Interviewer: The target is a phosphate ABC transporter substrate-binding protein from Pseudomonadota.

Target sequence: MATIASAGSIAVITGADGKGVGVSKDEIANIYLGNSSTYGNDITANPVDHSTGSATRKKFLKAVIGKSEQDFARHWSTRRFSGRGNPPKQLSGDSAVKRWVAENPDAIGYIDGKSMDKTVKLLLIIP

Starting nanobody, numbered sequentially: EVQLVESGGGLVQAGGSLRLSCVASGIIVSERALAWYRQPPGNERDWVATIFGDITNYADSVKGRFTVSRDNAKNTLYLQMNSLEPEDTATYYCWDYFSRIWGQGTLVTVSS

Backbone model:
């Protein structure tokens, strides 16, 4: 049976050995917007992003943050100019994101749901 | 409406085994990312195991002793718990990542 309920989903992930547990969409949004550096009860979150122009990034930004790539860039330009941090590090593709979060326990990232494997742990699914 | 109903908890001696069930309605278990969590008395819920497609992940404290699986015909998620320790005493919950619905929980007490 071709069950597609999880097709096109986005998985928010951390490393398999990370401390993270389930998180809300709002908590993830605040982390990527730089409004918080933690989730749950003070679990450190170091967000990583996809490259500008990626379909996965556009879907994530729209579904989780409610922003276009242009609006997200504007948000971070304002914050960087005022000394309030830097945007999340960009990585190229799901494989790079998985490797990074698997190797960096405090890191949090997102991938296409079909790219899930045993090296990472699921924190949130965006259908 | 999504509903998750856990069962199979009880009192068991250290070293024993127990299998928990989570019967789902309103979702198709094979299509979801599902997890077991546990809440020890007086503590927060701790992640135990996740299943999504053929991918399973386990907390270090249960790896090698616990196995998550599912029976798609019965739309049921299982947690097989072997070599139980008193530290495994908790209320065990199943969780659907998509709907963000918890079950009501089933209590497991492991006596020494």
């Amino acid at each position: 049976m071709a069950t597609i309920a999880s097709a096109g989903s986005i998985a928010v992930i951390t490393g398999a050995d990370g401390k993270g547990v389930g998180v809300s969409k709002d908590e993830i949004a605040n982390i990527y917007l730089g409004n918080s550096s933690t989730y749950g009860n003070d679990i450190t979150a170091n967000p990583v992003d996809h490259s500008t122009g990626s379909a996965t990034r556009k879907k994530f930004l729209k579904a989780v943050i409610g922003k276009s790539e242009q609006d997200f860039a504007r948000h971070w330009s304002t914050r960087r100019f005022s000394g309030r941090g830097n945007p999340p590090k960009q990585l190229s593709g799901d494989s790079a994101v998985k490797r990074w979060v698997a190797e960096n326990p405090d890191a949090i990232g997102y991938i296409d749901g079909k790219s899930m494997d045993k090296t990472v742990k699921l924190l949130l699914i965006i259908p | 409406e999504v509903q998750l109903v856990e069962s199979g908890g009880g009192l068991v001696q250290a070293g024993g085994s127990l299998r928990l069930s989570c019967v789902a309605s309103g979702i198709i278990v094979s299509e979801r990312a599902l997890a077991w969590y546990r809440q020890p008395p007086g503590n927060e819920r701790d992640w135990v195991a996740t299943i999504f497609g053929d991918i399973t992940n386990y907390a270090d404290s249960v790896k090698g002793r616990f196995t998550v699986s599912r029976d798609n015909a019965k739309n049921t998620l299982y947690l097989q718990m072997n070599s139980l320790e008193p530290e495994d005493t908790a209320t065990y919950y199943c969780w659907d990542y998509f709907s963000r619905i918890w079950g009501q929980g089933t209590l497991v007490t492991v006596s020494s």

Designer: Every structure and binding outcome here is computed, not measured.

Interviewer: The first round is Y97->H in the binder's CDR3. What does the tyrosine touch?

Designer: It lies against target L122, L123 and I125 and hydrogen-bonds to the L122 backbone. The mutant is predicted to bind worse, and the model cannot place it reliably. In this setting, a smaller, more polar ring may cover that hydrophobic strand less well.

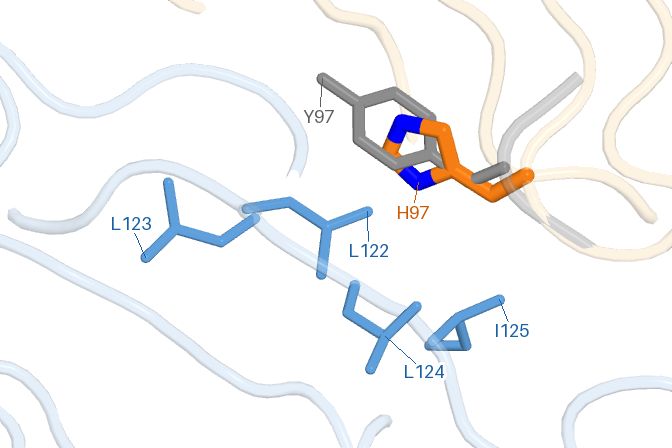
Y97->H overlaid on the earlier pose near target L122 to I125, with the old side chain gray, the new one orange and target residues blue. The close-ups each come from a single predicted structure, whose polar contacts are dashed; the text goes by what most predictions agree on, which may be fewer bonds.

Interviewer: What about F52->L in CDR2?

Designer: F52 contacts target S6, M116 and I125. Leucine underperforms in silico, so the starting design remains the baseline. With no dependable pose, contacts cannot explain why.

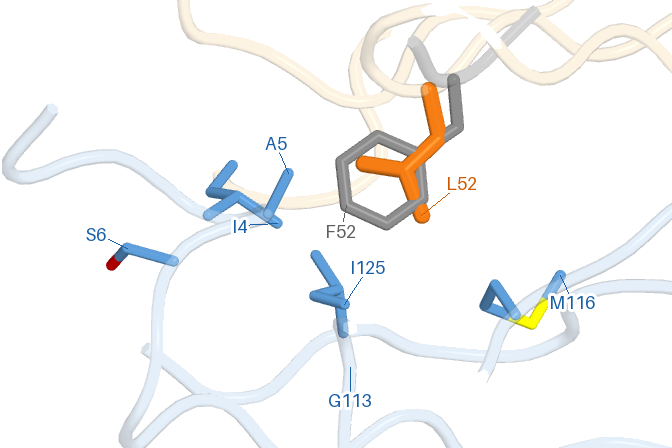
F52->L near target I4, S6, M116 and I125.

Interviewer: And R32->S in CDR1 together with R100->A in CDR3?

Designer: R32 has no lasting contact, while R100 touches target S24 and L124 and hydrogen-bonds to the V23 backbone. The pair is predicted to bind better and becomes the baseline. S32 stays out of contact, A100 only grazes the target, and the pose shifts. Binder W95 gains target V23 and a hydrogen bond to the L123 backbone, and binder Y97 reaches L124, though binder I55 leaves D117. Shedding bulk or charge may let CDR3 settle against the strand, but neither mutation can be credited alone.

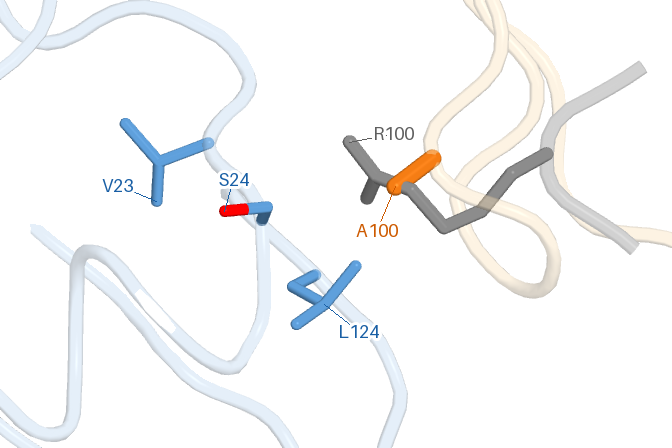
R100->A near target V23, S24 and L124.

Interviewer: Next come F52->M, G53->Y, W95->S and A100->Y.

Designer: F52 now touches target A5, M116 and I125, and W95 covers G22 and V23 while bonding to the L123 backbone. G53 makes no consistent contact, and A100 hardly any. This variant is expected to be a much weaker binder, with no trustworthy pose. Losing the tryptophan's broad surface is one possible cause among four.

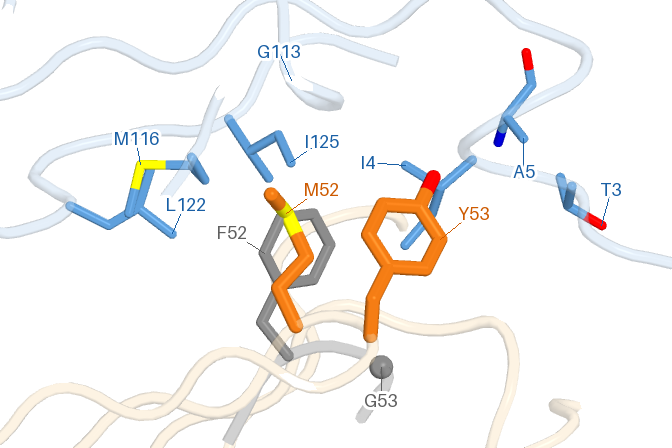
F52->M and G53->Y near target I4, A5, M116 and I125.

Interviewer: How does Y97->H do on this baseline?

Designer: Here the tyrosine spans target L122 to I125, with hydrogen bonds to the L122 backbone and, main chain to main chain, with I125. Histidine is far less likely to bind, by the model, which finds no convincing placement. This arrangement seems to lean heavily on the larger ring.

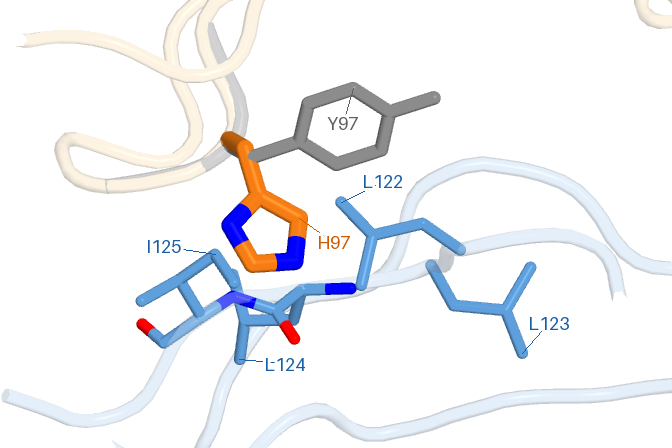
Y97->H overlaid on the earlier pose near target L122 to I125.

Interviewer: Suppose we combine A33->S, F52->K, T56->P and F98->D.

Designer: A33 in CDR1 brushes target L122 and I125, and F52 meets A5, M116 and I125. The T56 backbone bonds to target K118, and F98 rests on I125. The set is expected to reduce affinity sharply, and the pose becomes uncertain. Burying charges against hydrophobic residues is costly, and proline restricts the backbone, but their effects cannot be separated.

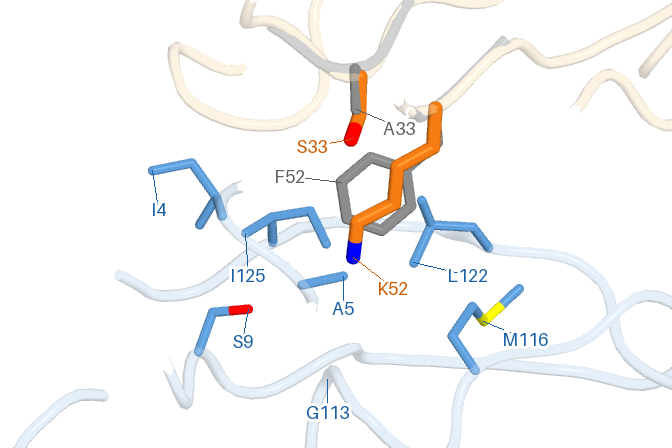
F52->K and A33->S overlaid on the earlier pose near target I4, M116, L122 and I125.

Interviewer: What happens with Y97->N?

Designer: It replaces the same ring spanning target L122 to I125, and it underperforms in silico. The binder adopts a different pose, with N97 just skimming target P127. Asparagine probably offers too little surface to hold the strand.

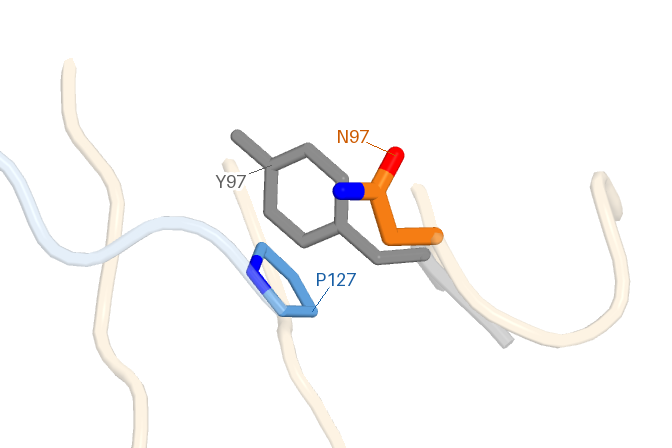
Y97->N near target P127, with the old binder overlaid on the new pose.

Interviewer: And F52->L, now that both arginines are replaced?

Designer: The phenylalanine sits against target A5, M116 and I125. This time leucine is predicted to bind better, and it joins the baseline. It contacts target I4 instead. A compact, branched side chain may suit the shifted pose, so a mutation's value can depend on the rest of the binder.

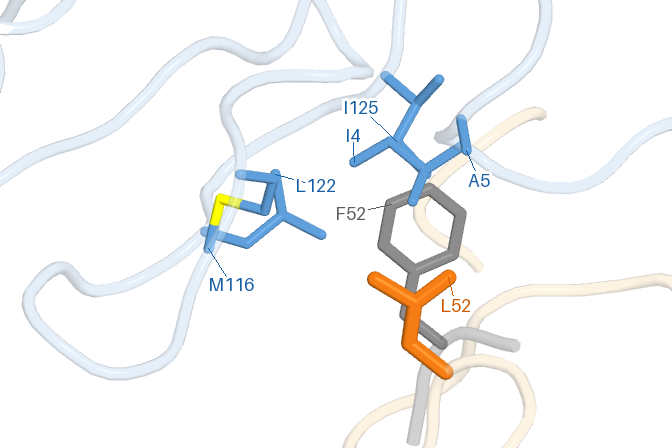
F52->L near target I4, A5, M116 and I125.

Interviewer: Then F98->I in CDR3?

Designer: F98 touches only target I125. Isoleucine is expected to enhance affinity and is kept. It contacts target I4, I125 and P127, while binder L52 picks up M116. Its branched shape seems to fit among these nonpolar residues better than a flat ring.

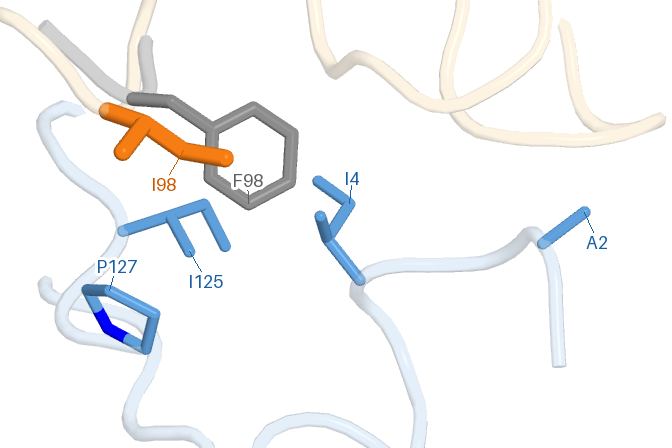
F98->I near target A2, I4, I125 and P127.

Interviewer: What does N57->F do in CDR2?

Designer: N57 rests against target K118. Phenylalanine outperforms it in silico, giving a new baseline. The ring extends across target M116, D117 and K118. Binder I55 and T56 lose their hold on K118, and binder D60 moves away from the like-charged target D17. The broader contact, perhaps helped by less repulsion, appears to outweigh those losses.

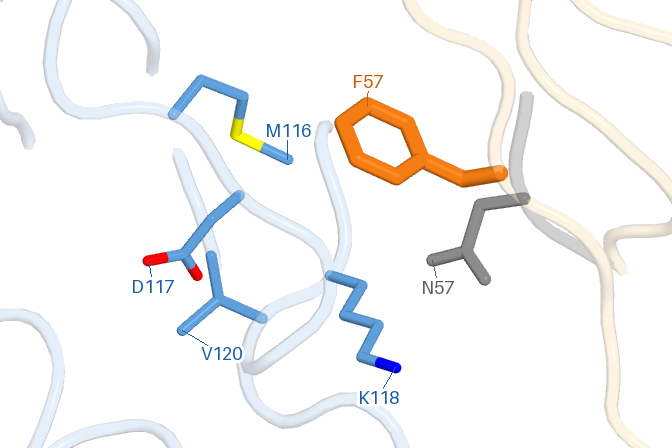
N57->F near target M116, D117, K118 and V120.

Interviewer: How about W95->K in CDR3?

Designer: The tryptophan lies over target G22 and V23. With lysine, the design is predicted to bind far worse. K95 bonds to the target V21 backbone, and binder D60 forms a salt bridge with target K118, but binder K63 also nears that positive charge. Binder Y37 loses its hydrogen bond to G22, and F57 loses K118. The new polar contacts apparently cannot replace a large ring that seats the interface.

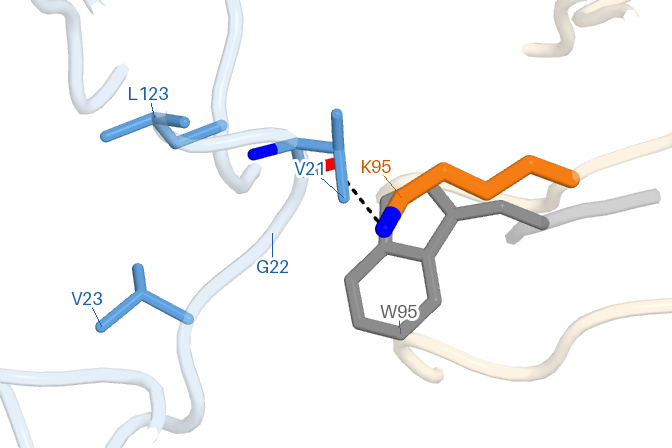
W95->K near target V21, G22, V23 and L123.

Interviewer: And A33->S by itself?

Designer: A33 now contacts target I4. Predicted binding is essentially unchanged, so the baseline stands. Serine only brushes target I4 and I125. Elsewhere, binder L52 gains L122 and W102 gains G22, while binder E31 loses A2 and Y97 loses L124. These exchanges may simply cancel.

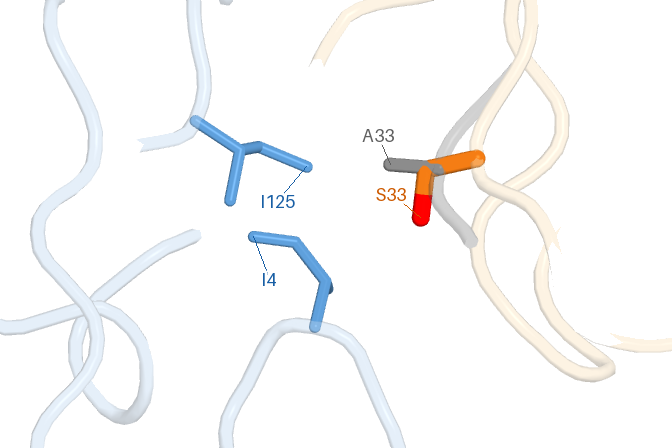
A33->S near target I4 and I125.

Interviewer: What if A33->S comes with D54->S, I55->T and Y97->H?

Designer: A33 touches target I4, D54 and I55 in CDR2 have no stable contacts, and Y97 spans target L122 to I125. The combination is more likely to bind, by the model, and all four are carried forward. S33 makes light contact, and S54 and T55 remain unengaged. H97 preserves the tyrosine's contacts and adds a hydrogen bond to the target L122 backbone. Binder W95 regains its bond to L123, although binder D60 is near D17 again. No single mutation earns the credit, but histidine seems able to serve in these surroundings despite its earlier results.

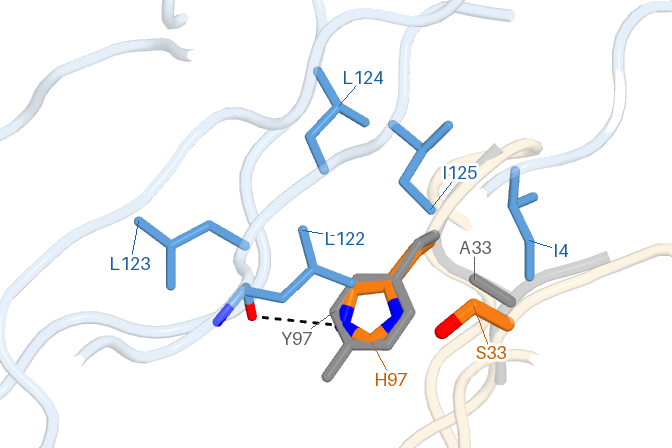
Y97->H and A33->S near target I4 and L122 to I125.

Interviewer: Take I98->L with A100->E.

Designer: I98 sits among target I4, I125 and P127, and A100 touches S24. The pair is expected to make a much weaker binder, and no reliable pose emerges. Different branching at 98 or a charge at 100 could be responsible.

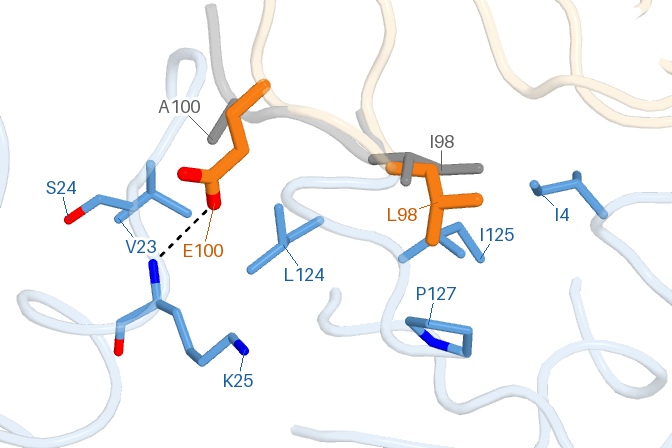
A100->E and I98->L near target I4, S24, L124, I125 and P127.

Interviewer: And I98->T alone?

Designer: It replaces that same isoleucine and is expected to reduce affinity. Threonine keeps target P127 but loses I4 and I125. It branches like isoleucine, yet is probably too short and polar for this patch.

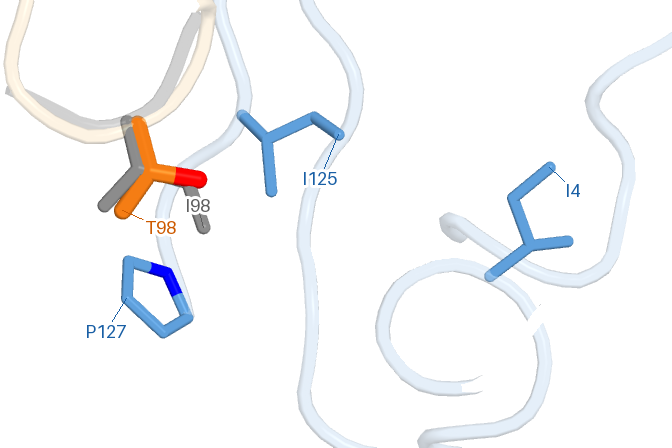
I98->T near target I4, I125 and P127.

Interviewer: What about L52->F, G53->D, H97->T and I98->V?

Designer: L52 contacts target I4 and M116, and G53 grazes I4. H97 runs along target L122 to I125, and I98 meets I4, I125 and P127. The variant is predicted to bind worse. F52 reaches more of the target and D53 hydrogen-bonds to target S6, but T97 loses L123, L124 and the bond to L122, and V98 loses I4. Gains in CDR2 may not make up for a thinner CDR3 interface, though the mutations are not isolated.

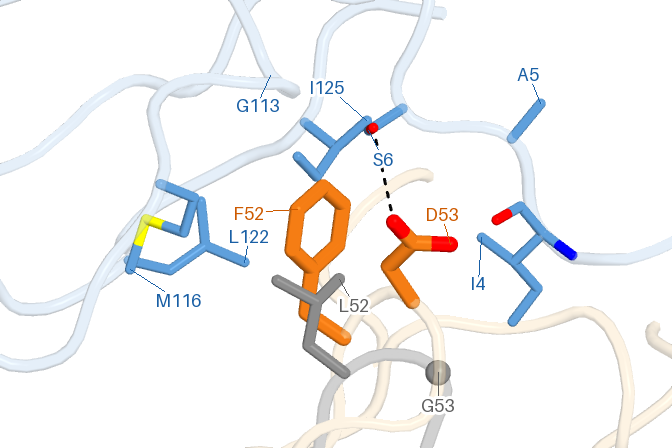
L52->F and G53->D near target I4, S6, M116, L122 and I125.

Interviewer: Which design comes out best overall?

Designer: The one combining R32->S, A33->S, F52->L, D54->S, I55->T, N57->F, Y97->H, F98->I and R100->A. It is predicted to bind far better than the start, with a confidently modelled interface.

Its sequence: EVQLVESGGGLVQAGGSLRLSCVASGIIVSESSLAWYRQPPGNERDWVATILGSTTFYADSVKGRFTVSRDNAKNTLYLQMNSLEPEDTATYYCWDHISAIWGQGTLVTVSS

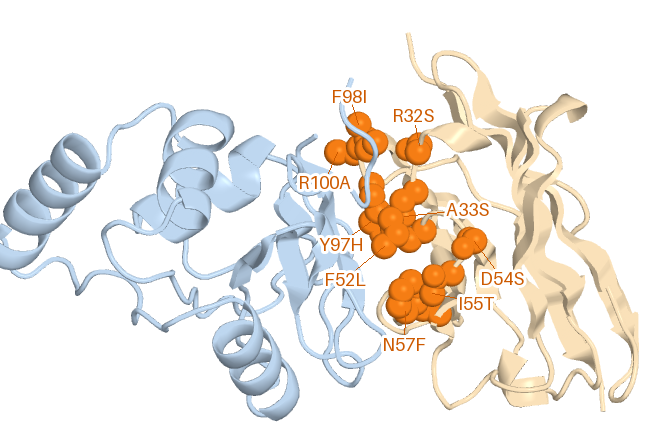
The final complex, with the target pale blue, the binder pale orange and side chains that differ from the start as orange spheres.

Interviewer: So what does this target want from a binder?

Designer: The predictions favor CDR3 lying along the target's hydrophobic L122 to I125 strand, secured by hydrogen bonds to its backbone. They favor tryptophan at binder 95, over target G22 and V23, and a ring at 97, tyrosine or histidine depending on context. Isoleucine at 98 bridges target I4, I125 and P127, and the best design has a small alanine at 100.

In CDR2 they favor leucine at 52 against target I4 and M116, once the pose has shifted, and phenylalanine at 57 across M116 to K118. Framework Y37, W47 and W102 add contacts with target V21, G22 and K121.

They disfavor lysine at binder 95 and small polar residues at 97 or 98. Charges at 52, 98 or 100 also look risky, though that evidence comes only from combined mutations.